# Side-chain swaps in a minibinder against a SnoaL-like protein

The target is a bacterial SnoaL-like domain-containing protein: MTLHLPEPVTAYFQADKADSETVARCFTDDAVVKDEGHAYHGRVAIKKWKEETSAKYVYTCEPLKCESQDGKVVVTCRLDGNFPGSPADLRFFFELTGEQIASLEIIP

The starting binder is a helical minibinder of 77 residues: SLEIERIAKVFFNYYKAVKDDPKLREEFLKNFEKMIERQKKKSKEFAERLEKAAKKVVKLVDSGGSDREDLEKLLNQ

Predicted structure:
Amino acid sequence: MTLHLPEPVTAYFQADKADSETVARCFTDDAVVKDEGHAYHGRVAIKKWKEETSAKYVYTCEPLKCESQDGKVVVTCRLDGNFPGSPADLRFFFELTGEQIASLEIIP
Amino acid sequence: SLEIERIAKVFFNYYKAVKDDPKLREEFLKNFEKMIERQKKKSKEFAERLEKAAKKVVKLVDSGGSDREDLEKLLNQ
Repeated sequence: MTLHLPEPVTAYFQADKADSETVARCFTDDAVVKDEGHAYHGRVAIKKWKEETSAKYVYTCEPLKCESQDGKVVVTCRLDGNFPGSPADLRFFFELTGEQIASLEIIP
Repeated sequence: SLEIERIAKVFFNYYKAVKDDPKLREEFLKNFEKMIERQKKKSKEFAERLEKAAKKVVKLVDSGGSDREDLEKLLNQ
């Protein structure tokens, strides 16, 4: 079953399968990512965040559903890997600006 | 695929780090095998391709191959 996502969100998940530089280019210059209680501001910090998190565990990430909430795109993703508590479902809250991501927050 | 290559690169680094400690090696391989079994329920083709890539990595590292260039050659075959 193919889940329909806004193009910037699809680009993020495609980039996440590839590398951290491509992921960072999905964001605006001053975007913010919030993950595990930490905030990463700007593309340099976001690239480093992705380098560190993608190297930390062997994992797959599967978008399961997409809904709109308070002007944000909310994607529920299943992460499966060698991390404690795997598999786990996380919610990705995207704020979009044009064809780019202005913010992303990842919470359970 | 790009996803299998990304996962195989992380697998390579993990396996190199644990291969000389039999307990850690066994735990890592067991946990990876459990992940593969879960992936088979969603896509048998993806799970088999990932498992094949991982077995190639194990053979590479066990035979003394230890750098990124050897891994990239293997994954491109």

The site centers on the target's Ala55 to Glu62, which run from a helix through a loop into a strand. The target's Asp16 to Ala18 and Asp80 to Pro87 also contribute. All structures and changes in binding described here are computed, not measured.

## Design 1

The binder's Tyr14 grazes target Lys56, Tyr57, Val58 and Asn82. Its Phe32 rests on target Val58, and its Arg38 lies against target Asp80 and Pro87, forming a salt bridge with Asp80. Is the starting binder improved by Tyr14→Leu + Phe32→Ile + Arg38→Ile?

Prediction: It appears so, and this becomes the baseline, the design on which further swaps are made. Leu14 settles against target Tyr57, while both isoleucines keep their predecessors' packing partners. The salt bridge goes, but binder Lys34 gains a hydrogen bond to the backbone of target Ser86, and binder Gln39 packs against target Thr60. Smaller hydrophobic residues may fit more snugly, though no swap is isolated.

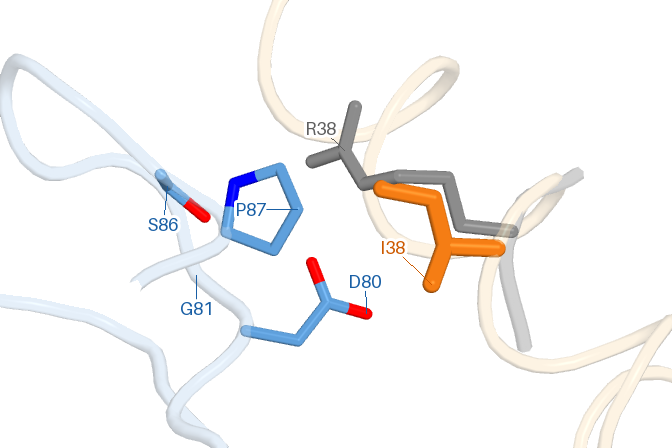
Arg38→Ile, with the old side chain gray, the new one orange, and target Asp80, Gly81, Ser86 and Pro87 blue. In every panel, a dashed line is a polar contact in that particular model; the discussion ignores those that don't recur across predictions.

## Design 2

In the binder's second helix, Ile38 touches target Asp80 and Pro87. Would Ile38→Arg strengthen the modelled grip?

Prediction: Yes, computed binding strengthens. Arginine restores the salt bridge to target Asp80 and hydrogen-bonds to target Ser86 and the Gly81 backbone, while the contacts just gained by binder Lys34 and Gln39 disappear. A long, positive side chain probably suits this acidic, polar patch. The new baseline carries only Tyr14→Leu + Phe32→Ile, so that pair is beneficial by itself.

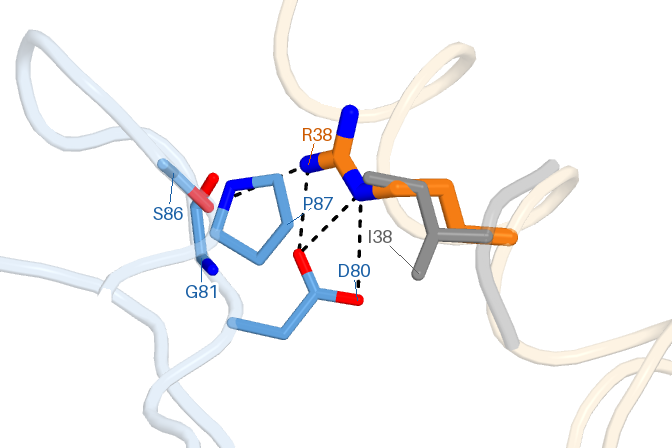
Ile38→Arg beside target Asp80, Gly81, Ser86 and Pro87.

## Design 3

Binder Phe28 brushes target Asn82, binder Ile32 meets target Val58 and Asn82, and binder Arg38 bonds around target Asp80. Is it true that Phe28→Ser + Ile32→Tyr + Arg38→Tyr is expected to bind more poorly than the baseline?

Prediction: Yes, far more poorly, and no reliable bound structure emerges. Losing the salt bridge and crowding position 32 are plausible causes, but they cannot be separated.

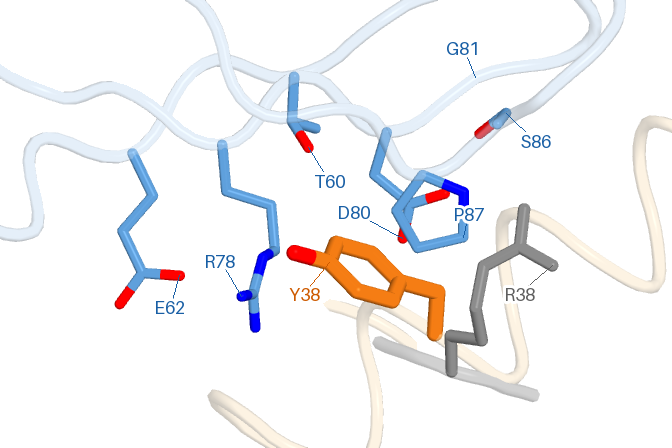
Arg38→Tyr, overlaid on the earlier pose, near target Thr60, Glu62, Arg78, Asp80 and Pro87.

## Design 4

Met35, in the binder's second helix, nestles among target Val58, Tyr59, Asp80 and Gly81. Will the target be predicted to bind less tightly after Met35→Tyr?

Prediction: Yes, much less tightly, and the binder cannot be placed with confidence. This lone swap suggests that flexible methionine follows the surface in a way a rigid ring cannot.

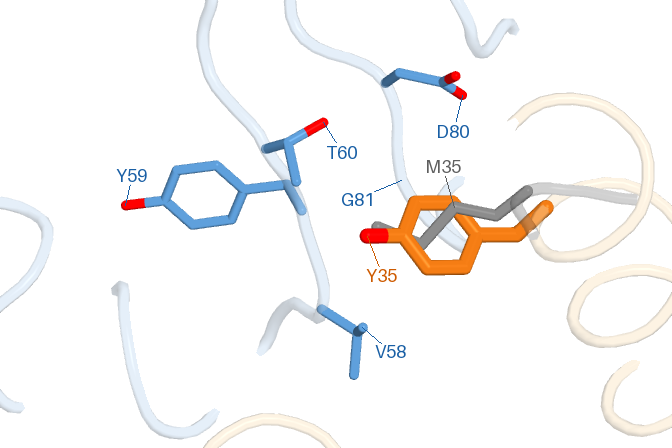
Met35→Tyr among target Val58, Tyr59, Thr60, Asp80 and Gly81.

## Design 5

Binder Leu2 skims target Lys17 and Ala18, while binder Phe11 and Met35 both press on target Val58. Is the baseline improved by Leu2→Trp + Phe11→Ile + Met35→Tyr?

Prediction: It appears not; computed binding worsens greatly, with no dependable pose. Met35→Tyr is damaging enough alone, so little can be inferred about its companions.

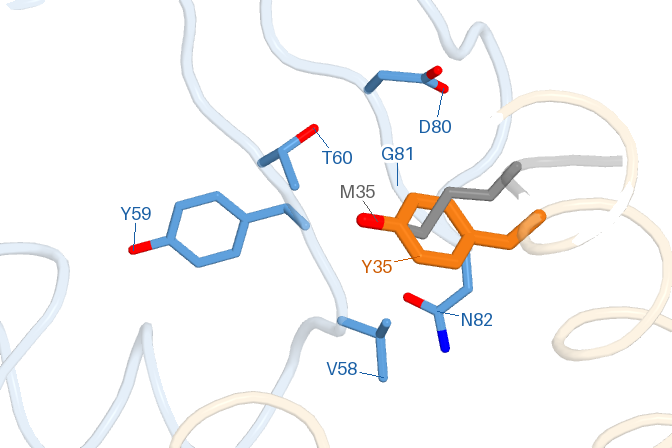
Met35→Tyr with target Val58 to Thr60 and Asp80 to Asn82.

## Design 6

In the binder's first helix, Arg6 hydrogen-bonds to the target backbone at Asp16 and Tyr59 and lies along target Lys17 and Tyr59. Binder Phe11 covers target Val58. Would Arg6→Lys + Phe11→Leu strengthen the predicted grip?

Prediction: No, it weakens. Lys6 keeps the contacts with target Asp16 and Lys17 but loses Tyr59, and Leu11 hardly reaches target Val58. Arginine's branched tip may span backbone sites that lysine cannot, although the reduced packing could matter too.

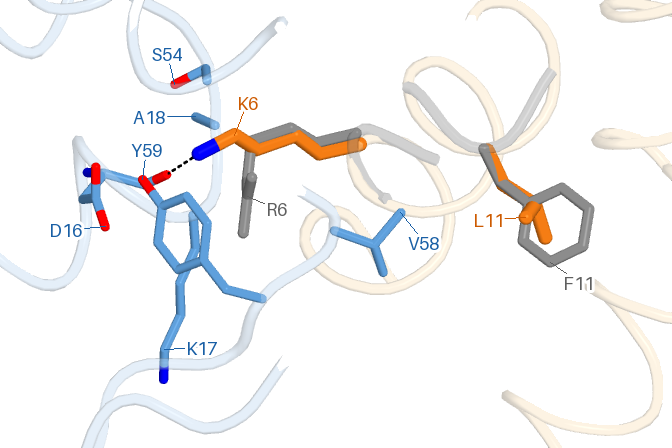
Arg6→Lys + Phe11→Leu near target Asp16, Lys17, Val58 and Tyr59.

## Design 7

Binder Leu2 lightly touches target Lys17 and Ala18, binder Arg38 pairs with target Asp80, and Phe46, in the binder's third helix, leans on target Thr60. Is a colleague right to expect poorer binding from Leu2→Ile + Arg38→Val + Phe46→Glu?

Prediction: Yes, modelled binding is far poorer and the arrangement is uncertain. Valine cannot make arginine's polar bonds, and glutamate replaces a packing ring with a charge; either could be responsible.

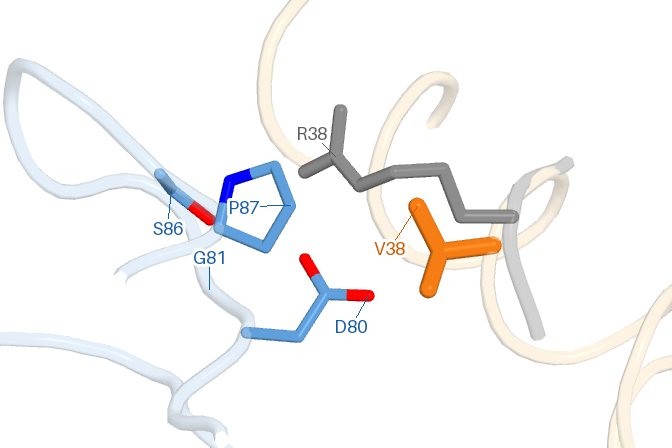
Arg38→Val, overlaid on the earlier pose, beside target Asp80, Gly81, Ser86 and Pro87.

## Design 8

Near the binder's amino terminus, Leu2 makes only glancing contact with target Lys17 and Ala18. Will the modelled hold on the target be looser after Leu2→Tyr?

Prediction: Yes, it is looser. Tyr2 just grazes target Lys17, and such marginal contacts do not explain the decline.

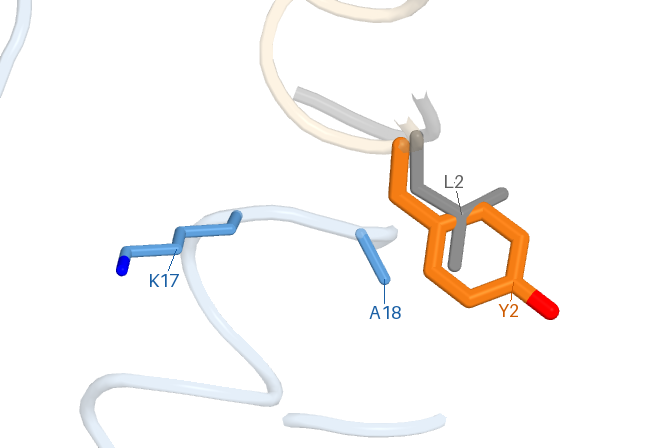
Leu2→Tyr beside target Lys17 and Ala18.

## Design 9

Binder Met35 sits against target Val58, Tyr59, Asp80 and Gly81, and binder Lys42 forms a salt bridge with target Glu62. Is the binder improved by Met35→Gln + Lys42→Glu?

Prediction: It appears not; expected binding falls sharply, leaving no trustworthy complex. Glutamine brings a polar amide into a packing site, and glutamate would face a like charge. Both may contribute.

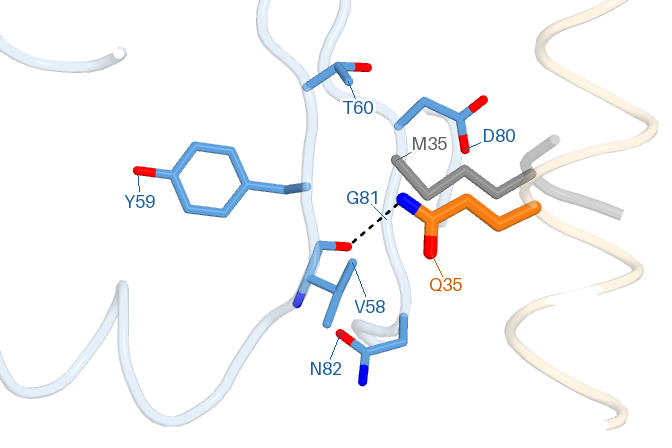
Met35→Gln with target Val58 to Thr60 and Asp80 to Asn82.

## Design 10

Binder Leu2 brushes target Lys17 and Ala18, binder Ile32 contacts target Val58 and Asn82, and binder Arg38 bonds to target Asp80, Gly81 and Ser86. Would Leu2→Phe + Ile32→Leu + Arg38→Leu tighten the computed grip?

Prediction: No, it weakens greatly, and no convincing pose is found. Losing arginine's bonds probably costs something, but Design 1 docks with isoleucine there, so leucine's shape or the other swaps likely matter as well.

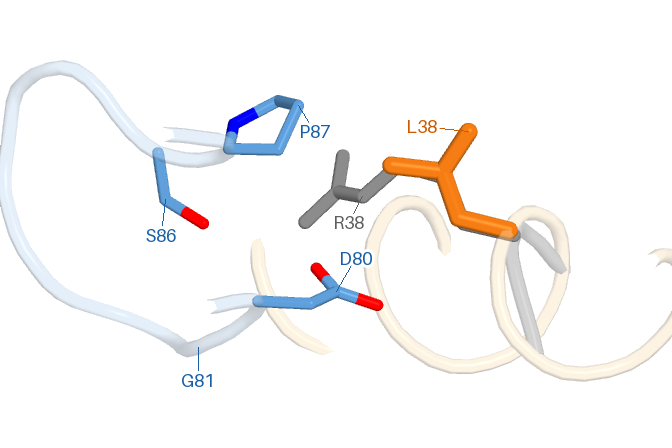
Arg38→Leu beside target Asp80, Gly81, Ser86 and Pro87.

## Design 11

Binder Phe11 and Met35 share target Val58, and binder Phe28 just reaches target Asn82. Is it true that predicted binding is poorer with Phe11→Lys + Phe28→Asn + Met35→Tyr?

Prediction: Yes, far poorer, with the binder's placement unresolved. Met35→Tyr could account for this, and trading hydrophobic rings for polar side chains may add to it.

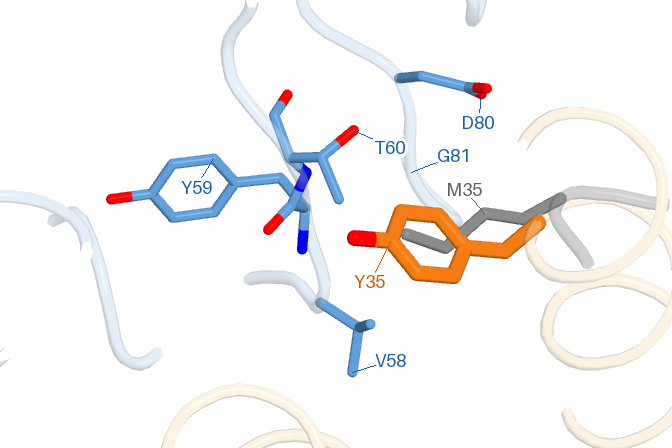
Met35→Tyr, overlaid on the earlier pose, among target Val58, Tyr59, Thr60, Asp80 and Gly81.

## Design 12

Binder Leu14 rests on target Tyr57, and binder Met35 on target Val58, Tyr59, Asp80 and Gly81. Binder Ala54 has no lasting target contact. Is the target expected to be held less tightly after Leu14→Arg + Met35→Trp + Ala54→Met?

Prediction: Yes, much less tightly. Arg14 meets target Lys56 instead, while Trp35 keeps methionine's partners and hydrogen-bonds to the backbone of target Asp80. Binder Ile7 gains target Val58, but binder Val10 and Asn31 lose their packing against target Ala55 and Asn82, respectively, and binder Gln39 loses its hydrogen bond to target Thr60. The larger side chains may shift the binder, costing more than the new bond returns.

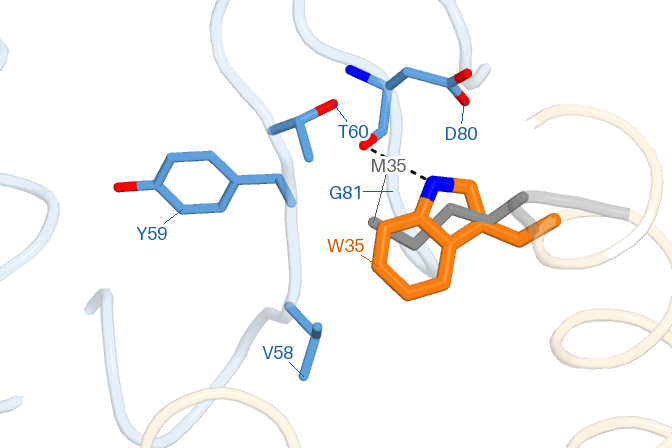
Met35→Trp among target Val58, Tyr59, Thr60, Asp80 and Gly81.

## Design 13

Neither Val57, in the binder's third helix, nor Asp67, in a binder loop, touches the target consistently. Is the binder improved by Val57→Ile + Asp67→Ser?

Prediction: It appears so, and both swaps join the baseline. The new residues also lack steady target contacts, so the interface does not explain the gain. An effect on the binder's own fold or charge is possible.

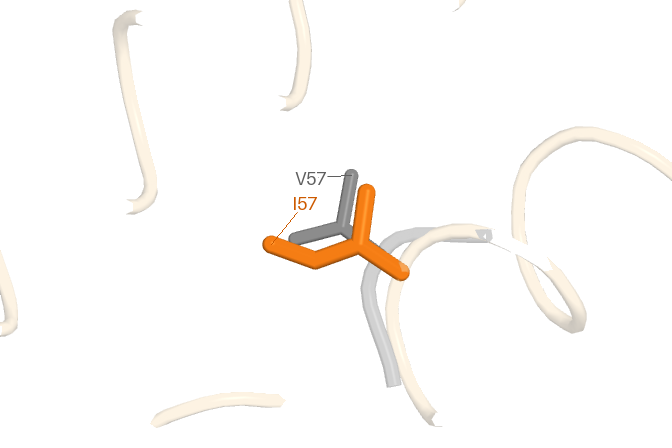
Val57→Ile, with no target residue near enough to draw.

## Design 14

Along the binder's first helix, Ile7 skims target Val58 to Thr60, Val10 fits against target Ala55 and Val58, and Leu14 now meets target Lys56 and Tyr57. Would Ile7→Thr + Val10→Ile + Leu14→Tyr strengthen the modelled grip?

Prediction: No, it becomes far weaker, without a reliable docked structure. Extra bulk at positions 10 and 14 may hold the helix away. The starting binder docks with Tyr14, however, so that swap is unlikely to be the whole cause.

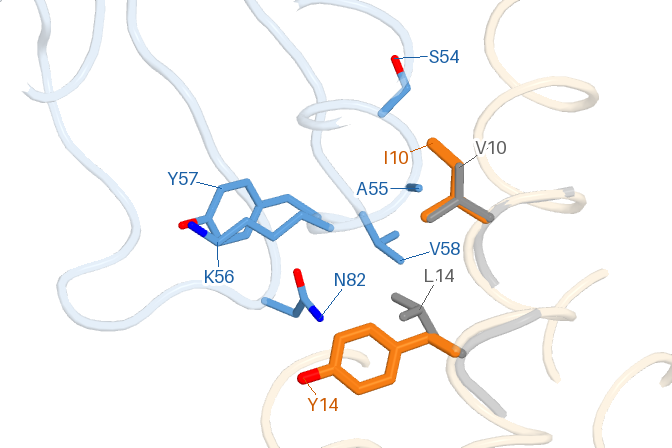
Leu14→Tyr + Val10→Ile near target Ser54 to Val58 and Asn82.

## Design 15

Binder Glu3 lies against target Lys17, and binder Leu14 against target Lys56 and Tyr57. Is a colleague right to expect Glu3→Asp + Leu14→Ser to bind more poorly than the baseline?

Prediction: Yes, by a large computed margin. Asp3 retains target Lys17 and binder Val10 gains target Tyr57, but Ser14 loses steady contact. Serine is probably too small and polar to replace leucine's packing, though that swap is not tested alone.

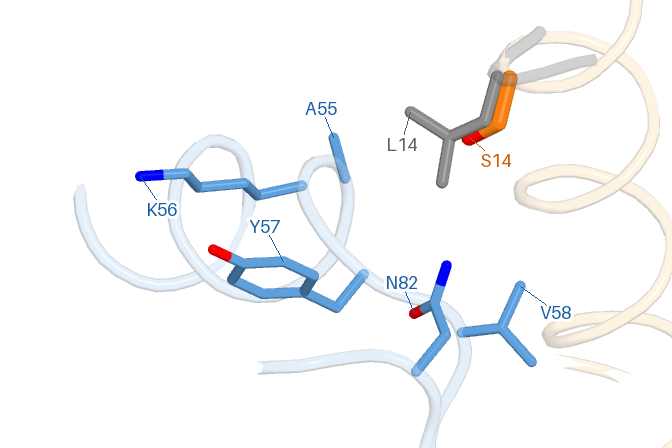
Leu14→Ser near target Ala55 to Val58 and Asn82.

## Design 16

Binder Val10 touches target Ala55 and Val58, and binder Met35 spans target Val58, Tyr59, Asp80 and Gly81. Will predicted binding be less tight after Val10→Leu + Met35→Gly?

Prediction: Yes, far less tight, and no pose can be trusted. Glycine removes the packing side chain and may destabilize the helix, while leucine may crowd valine's space.

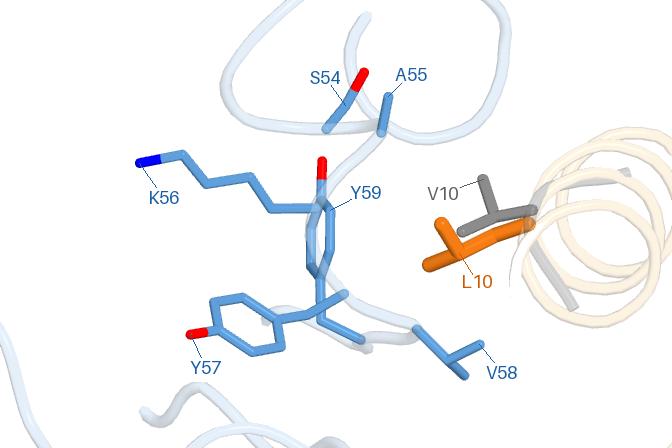
Val10→Leu, overlaid on the earlier pose, beside target Ser54 to Tyr59.

## What this target wants

The best overall is Design 13, which carries Tyr14→Leu + Phe32→Ile + Val57→Ile + Asp67→Ser. It is predicted to bind far better than the start, with a confidently modelled interface.

Its sequence is: SLEIERIAKVFFNLYKAVKDDPKLREEFLKNIEKMIERQKKKSKEFAERLEKAAKKIVKLVDSGGSSREDLEKLLNQ

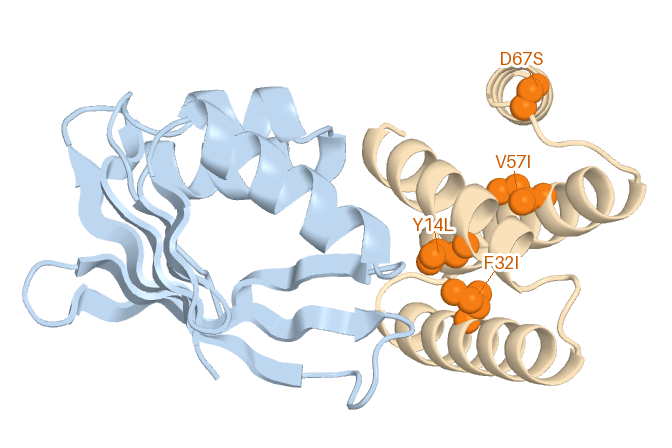
The whole final complex, with the target pale blue, the binder pale orange and side chains that differ from the start as orange spheres.

The predictions favor closely fitted hydrophobic side chains around target Val58, supplied by binder Val10, Phe11, Ile32 and Met35. Binder Leu14 extends this packing to target Lys56 and Tyr57, and binder Phe46 covers target Thr60. Flexible methionine is preferred at position 35: every design replacing it fares far worse, although only tyrosine is tested alone.

Around that center, the predictions favor long polar side chains. Binder Arg38, paired with target Asp80, has the most direct support. Binder Arg6 bonds to the target backbone at Asp16 and Tyr59, binder Gln39 to target Thr60 and Asp80, and binder Lys42 pairs with target Glu62.

Single swaps argue against tyrosine at binder positions 2 and 35 and isoleucine at 38. With less certainty, combined swaps argue against enlarging binder Val10, placing polar residues at 11 or 14, shortening Arg6, or introducing negative charge at 42 or 46.